Engineer: The target is a DUF3658 domain-containing protein from Pseudomonadota: MSSTDALDNFILDAVDSSWQKVAMVVAKAITDQGLEFPKSEDDAEFVASRIRLLVQAGHLEAAGDVSNWRFSEIRRAAISAGAA

The starting nanobody, numbered sequentially along its chain, is: DVQLVESGGGLVQPGGSLRLSCAASESSLTGKHMAWYRQGPGEQRELVAVIFAGGGTWYADSVKGRFTISRDNAKNMVYLLMSNLRPEDTAVYYCNRRRNSPWGQGTQVTVSS

This is the structural model for those sequences.
């Protein structure tokens, strides 16, 4: 229900098990008419920060350095294997 | 608020090229993400290309390899170079700096033999 929840869901919905460019997800998010962003922050950097958090939380995998989001890729993380 | 003015459209034959321009009057485009959109007859406006502040670009699959977005921060301009144009590229083209900014009048591109 929060605007960050809506953005996180948008990111997860835009990404599947194939590698996708982070820049694609950022471009689509910042041009989406239905998403809200903090007015005091750069929209692209805000989206990138949410992507980094989703990687840290284990929902996404990253290729390349996600701090350099213009040149990195993400995909949906595989089902956790930690208990296996 | 900054008014953005699109220009450079026209009538071209399939396979032709055009360069669209986006000019800003009072506010610097430096530090801003800029995008080109288009709206074809009877269609919703669609995102075509984005150029990020600090570098990098993205293109819709329908135009990738044919269109190039660029910027000249010193001239406060954004461009869309369109090559190998097809009839389905016929649309009014708009530039905008963010999703909630007012739209300009756009520039008409018509690709027809």

Analyst: Every structure and effect on binding here is a model's prediction, with no experiment behind it.

Engineer: Take V50T with F52M, in the binder's CDR2. V50 rests on target A27, and F52 on V26, A27, I30 and W69.

Analyst: The pair is predicted to be strongly deleterious, with no reliable pose. Adding a hydroxyl and removing a ring may both suit this nonpolar patch poorly.

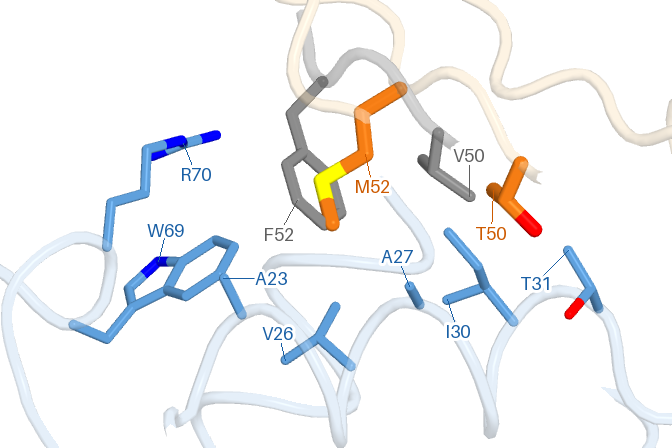
V50T and F52M near target V26, A27, I30 and W69, with old side chains gray, new ones orange and target residues blue. Each close-up shows one of several predicted models, with close polar atoms joined by dashes; the text goes by what most predictions agree on, which may be fewer bonds.

Engineer: What about G54E? That CDR2 glycine only grazes target R70.

Analyst: Predicted binding is reduced, and the starting design remains the template. Glutamate might seem a partner for R70, but the pose is too uncertain to explain the loss.

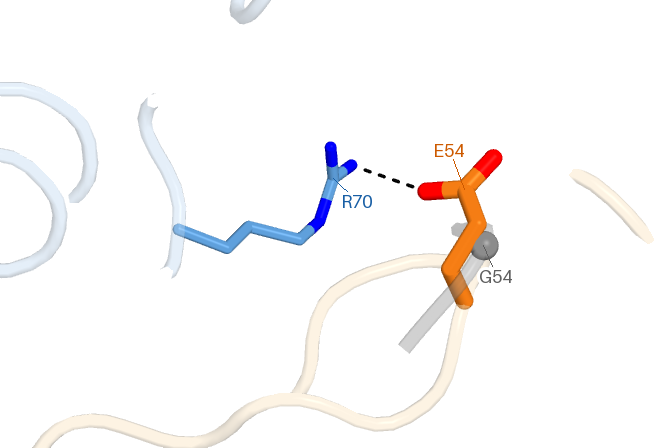
G54E beside target R70.

Engineer: And F52R with W58Y? Next to the F52 patch, CDR2's W58 covers target M24, A27 and K28.

Analyst: This variant is predicted to bind far more weakly and cannot be placed confidently. A charge in the nonpolar patch is a plausible cause, though the tyrosine may contribute.

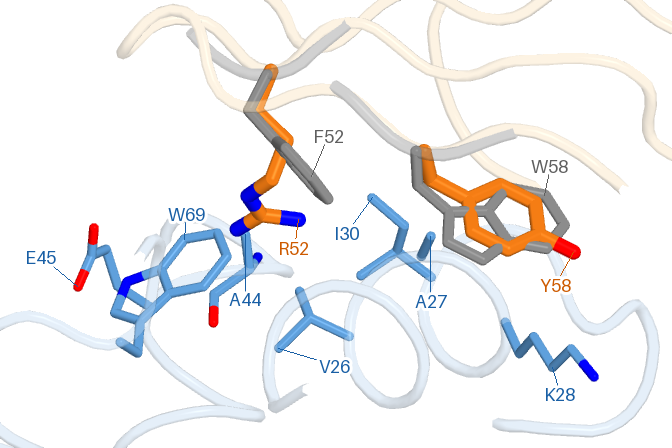
F52R and W58Y laid onto the template's pose, near target V26, A27, K28, I30 and W69.

Engineer: Next, H33R with G54W. H33, in CDR1, touches target I30 and A44 and hydrogen-bonds to D42, while G54 brushes R70.

Analyst: The modelled interface deteriorates sharply, leaving no dependable contacts. Either larger side chain could crowd the site.

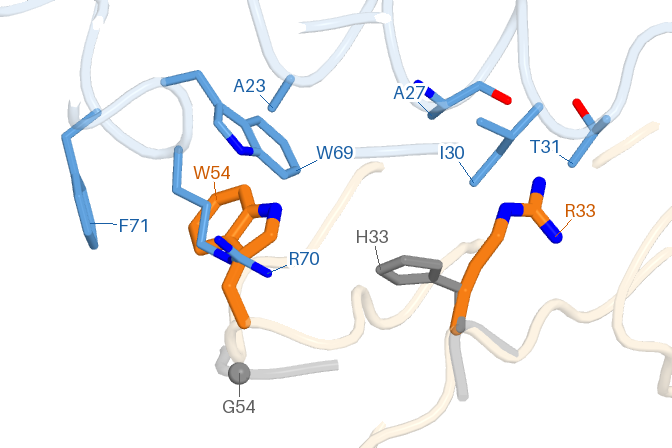
H33R and G54W laid onto the template's pose, near target I30, W69 and R70.

Engineer: Suppose H33F and F52I change those two binder rings, both of which touch target I30?

Analyst: That is predicted to diminish binding greatly. The pose is unresolved, but phenylalanine cannot keep histidine's hydrogen bond to D42, and isoleucine lacks a flat packing face.

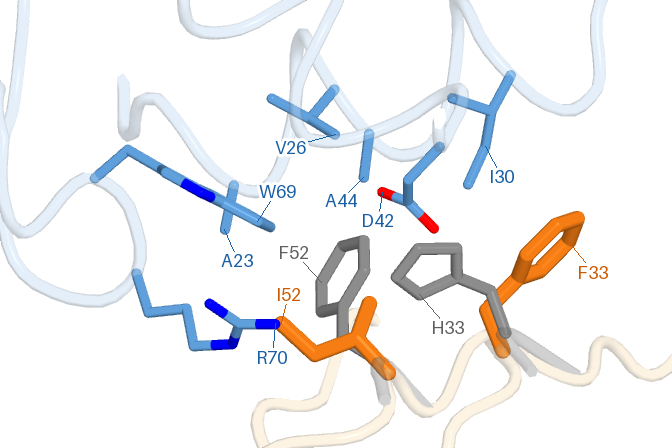
H33F and F52I laid onto the template's pose, near target I30, D42 and W69.

Engineer: How does F52W fare alone, where phenylalanine meets target V26, A27, I30 and W69?

Analyst: It is predicted to be deleterious, with no trustworthy placement. Aromatic character is apparently not enough, and the double ring may be too large.

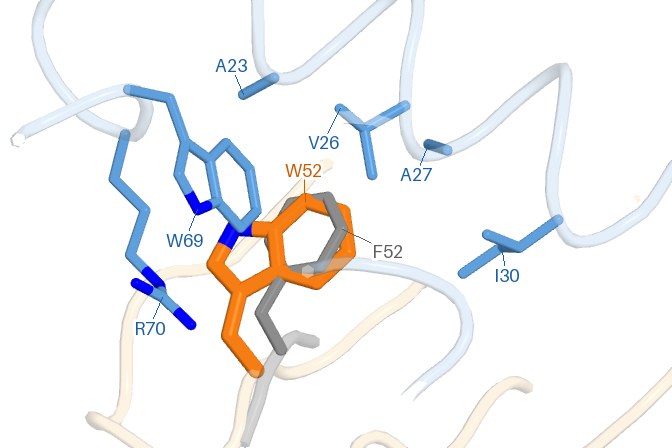
F52W among target V26, A27, I30 and W69.

Engineer: Then F52Y on that patch, with G55R? The CDR2 glycine makes a backbone hydrogen bond with target R70.

Analyst: Predicted binding is greatly reduced, and the pose is doubtful. The hydroxyl may be unwelcome, or the new arginine may repel R70.

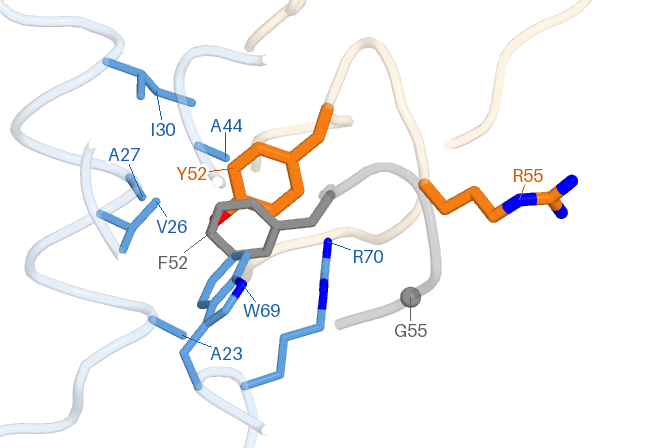
F52Y and G55R near target A27, I30, W69 and R70.

Engineer: Consider G55Y with W58R, at the contacts with target R70 and with M24, A27 and K28.

Analyst: The pair is predicted to bind much more weakly, without a settled pose. Losing glycine could strain the loop, and arginine could be repelled by K28.

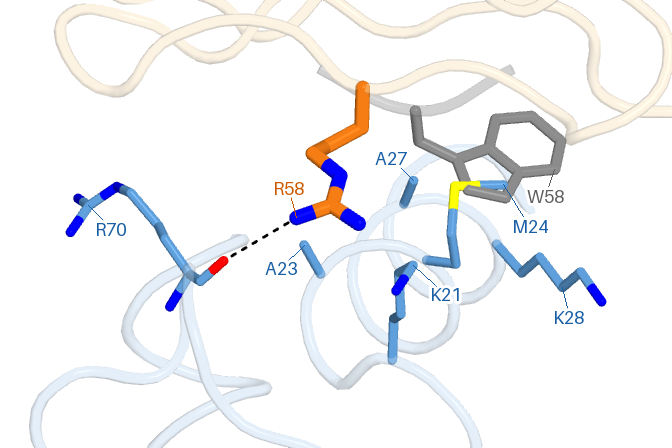
W58R near target M24, A27 and K28.

Engineer: What of W58E, at that same spot, with R99V? In CDR3, R99 lies against target I30, T31, D32 and F37, hydrogen-bonds to L35's backbone and forms a salt bridge with D43.

Analyst: Together they are predicted to diminish binding. Valine cannot make those polar links, but with two mutations and an uncertain pose, the cause stays open.

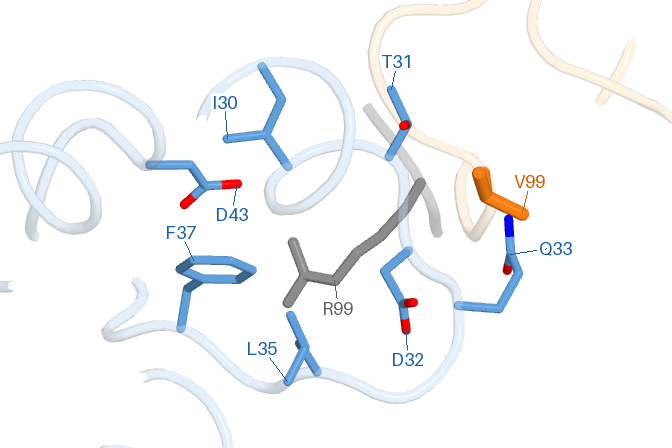
R99V laid onto the template's pose, near target T31, L35, F37 and D43.

Engineer: And H33P with R99E, at the binder's links to target D42 and D43?

Analyst: The modelled interface deteriorates badly, and no convincing pose emerges. Proline could distort CDR1, while glutamate brings negative charge toward an acidic region.

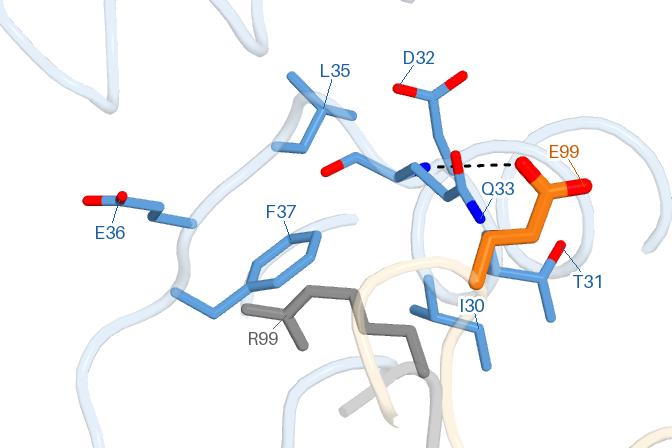
R99E near target T31, D32, L35 and F37.

Engineer: How about T57S? This CDR2 threonine has no lasting contact with the target.

Analyst: It is predicted to be beneficial, and the variant becomes the template. Serine makes no lasting contact either, so the contacts don't explain the gain.

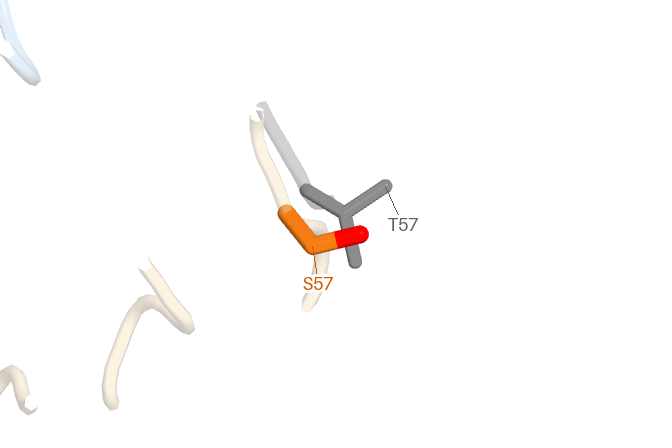
T57S, with no target residue close enough to be drawn.

Engineer: On that template, take G54R with W58A. G54 skims target R70, and W58 covers M24, A27 and K28.

Analyst: The pair is predicted to boost binding, and both mutations join T57S in the template. R54 lightly touches target D42, E45 and R70, while A58 sits on A23 and M24. The binder's framework L47 moves from T31 to A27 and K28, F52 gains A44, and R99 loses F37 and the D43 salt bridge. A smaller residue at 58 may let the binder settle differently, and arginine may suit the nearby acids, but neither gets the credit alone.

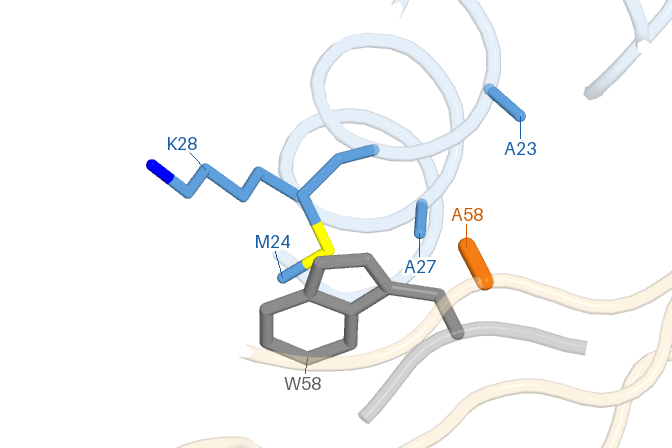
W58A near target A23, M24, A27 and K28.

Engineer: What does H33N do? The histidine now touches target I30 and hydrogen-bonds to D42.

Analyst: Predicted binding is essentially unchanged, so the template keeps histidine. Asparagine preserves both contacts amid some shifts elsewhere, suggesting that a compact hydrogen-bond donor suffices.

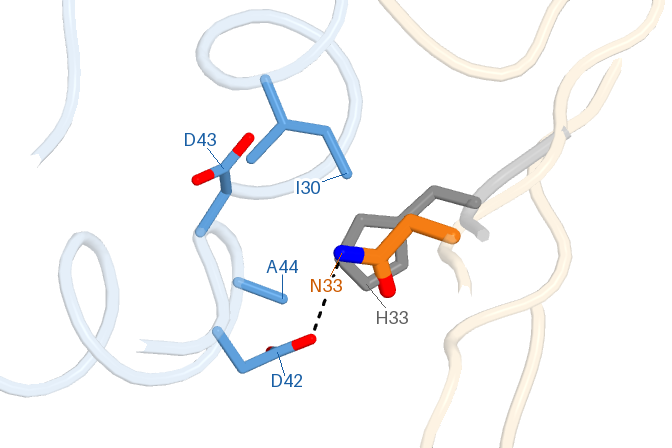
H33N near target I30 and D42.

Engineer: And R97D, in CDR3, where arginine only just reaches target T31?

Analyst: It is predicted to be neutral and is not kept. Aspartate has no persistent contact, so this position probably lies too far out for its charge to matter much.

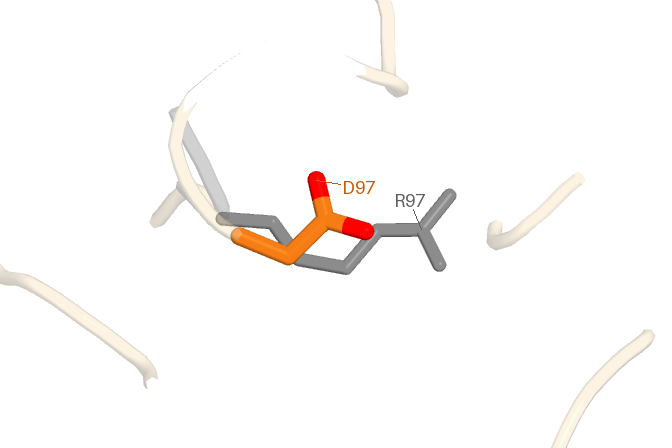
R97D, with no target residue close enough to be drawn.

Engineer: Now A58W with N100D. A58 sits on target A23 and M24, and CDR3's N100 on Q33.

Analyst: This variant is predicted to bind more weakly than the template. Tryptophan regains its M24, A27 and K28 contacts, but L47 trades A27 for T31, F52 loses A44, and D100 leaves Q33. That fits the idea that bulk at 58 hinders its neighbours, though the aspartate could equally be responsible.

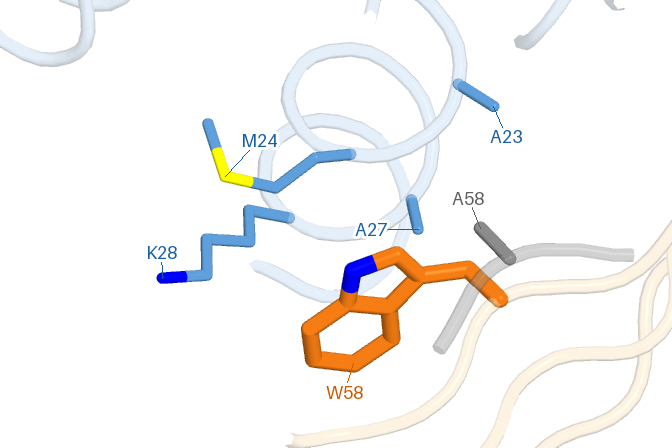
A58W near target A23, M24, A27 and K28.

Engineer: What about R99E alone? R99 now touches target Q33 and shares a backbone-to-backbone hydrogen bond with T31.

Analyst: The modelled interface neither improves nor deteriorates appreciably, so arginine stays. Glutamate keeps both contacts despite approaching the like charge of D32. A backbone bond needs no particular side chain, and in this template it is the binder's R98 that pairs with D43, which may explain the tolerance.

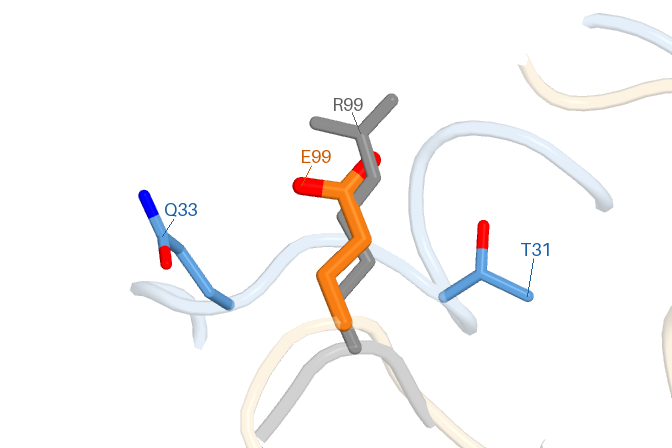
R99E near target T31 and Q33.

Engineer: And F52Y by itself? F52 now lies among target A23, V26, A27, I30, A44 and W69.

Analyst: Predicted binding is sharply reduced. Tyrosine keeps most of the packing and hydrogen-bonds to the backbone of A23 and A27, while R99 regains its D43 salt bridge. Those gains don't explain a loss; perhaps burying the hydroxyl costs more than its bonds repay.

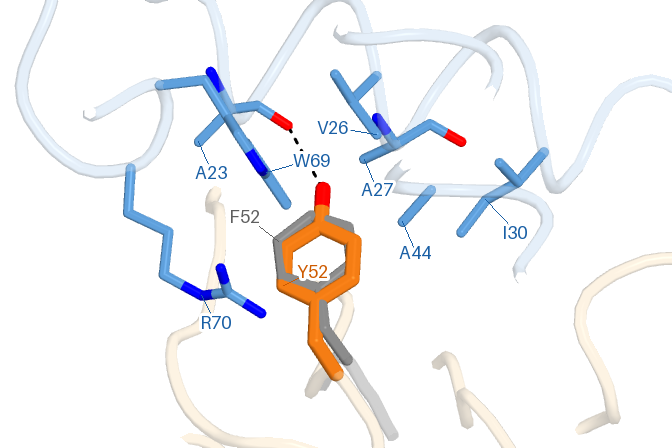
F52Y among target A23, V26, A27, I30, A44 and W69.

Engineer: Take F52I, in that same pocket, with G56A. This CDR2 glycine makes glancing contact with target R70.

Analyst: The pair is predicted to be severely deleterious, with no credible pose. Isoleucine may fill the pocket poorly, and alanine may restrict the loop.

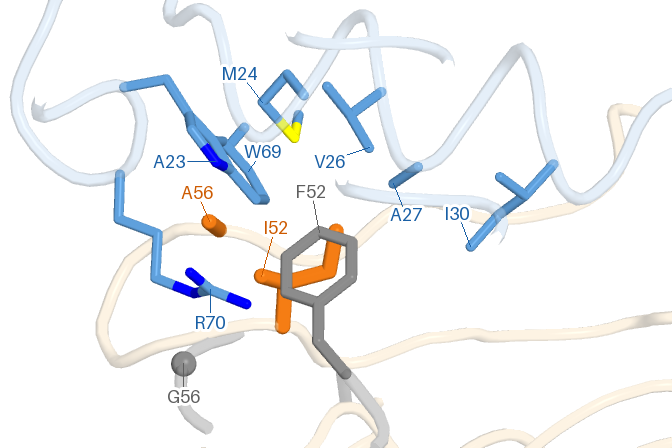
F52I and G56A near target V26, A27, I30, W69 and R70.

Engineer: Which design comes out best overall?

Analyst: The template with G54R, T57S and W58A. It is predicted to bind far more tightly than the start, with moderate confidence in its interface. Its sequence is: DVQLVESGGGLVQPGGSLRLSCAASESSLTGKHMAWYRQGPGEQRELVAVIFARGGSAYADSVKGRFTISRDNAKNMVYLLMSNLRPEDTAVYYCNRRRNSPWGQGTQVTVSS

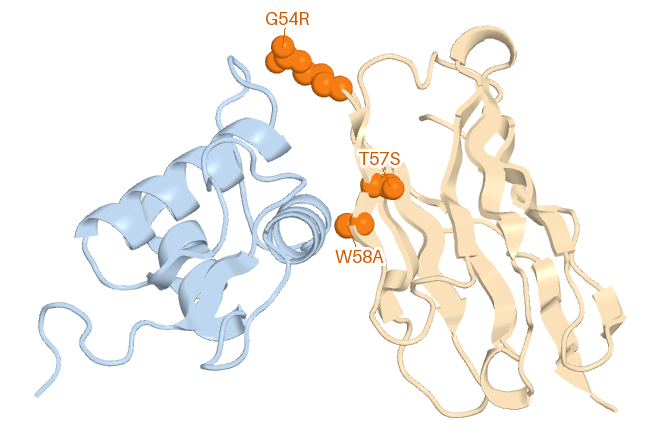
The whole final complex, with the target pale blue, the binder pale orange and side chains that differ from the start as orange spheres.

Engineer: So what does this target want from a binder?

Analyst: The predictions favor phenylalanine at binder position 52, in the nonpolar pocket around target V26, A27, I30 and W69, with L47 and V50 packing alongside. They favor a compact donor at 33 for target D42, either histidine or asparagine, and R98 to meet L35, F37 and D43. Serine at 57 is preferred to threonine, and alanine at 58 with arginine at 54 is favored as a pair. G55 and N100 are worth keeping for their contacts with R70 and Q33, though neither is changed alone. Positions 97 and 99 each tolerate charge reversal in the final design.

The predictions argue against glutamate at 54 and, above all, against replacing F52: every variant that does so is predicted to bind more weakly, even with another aromatic ring.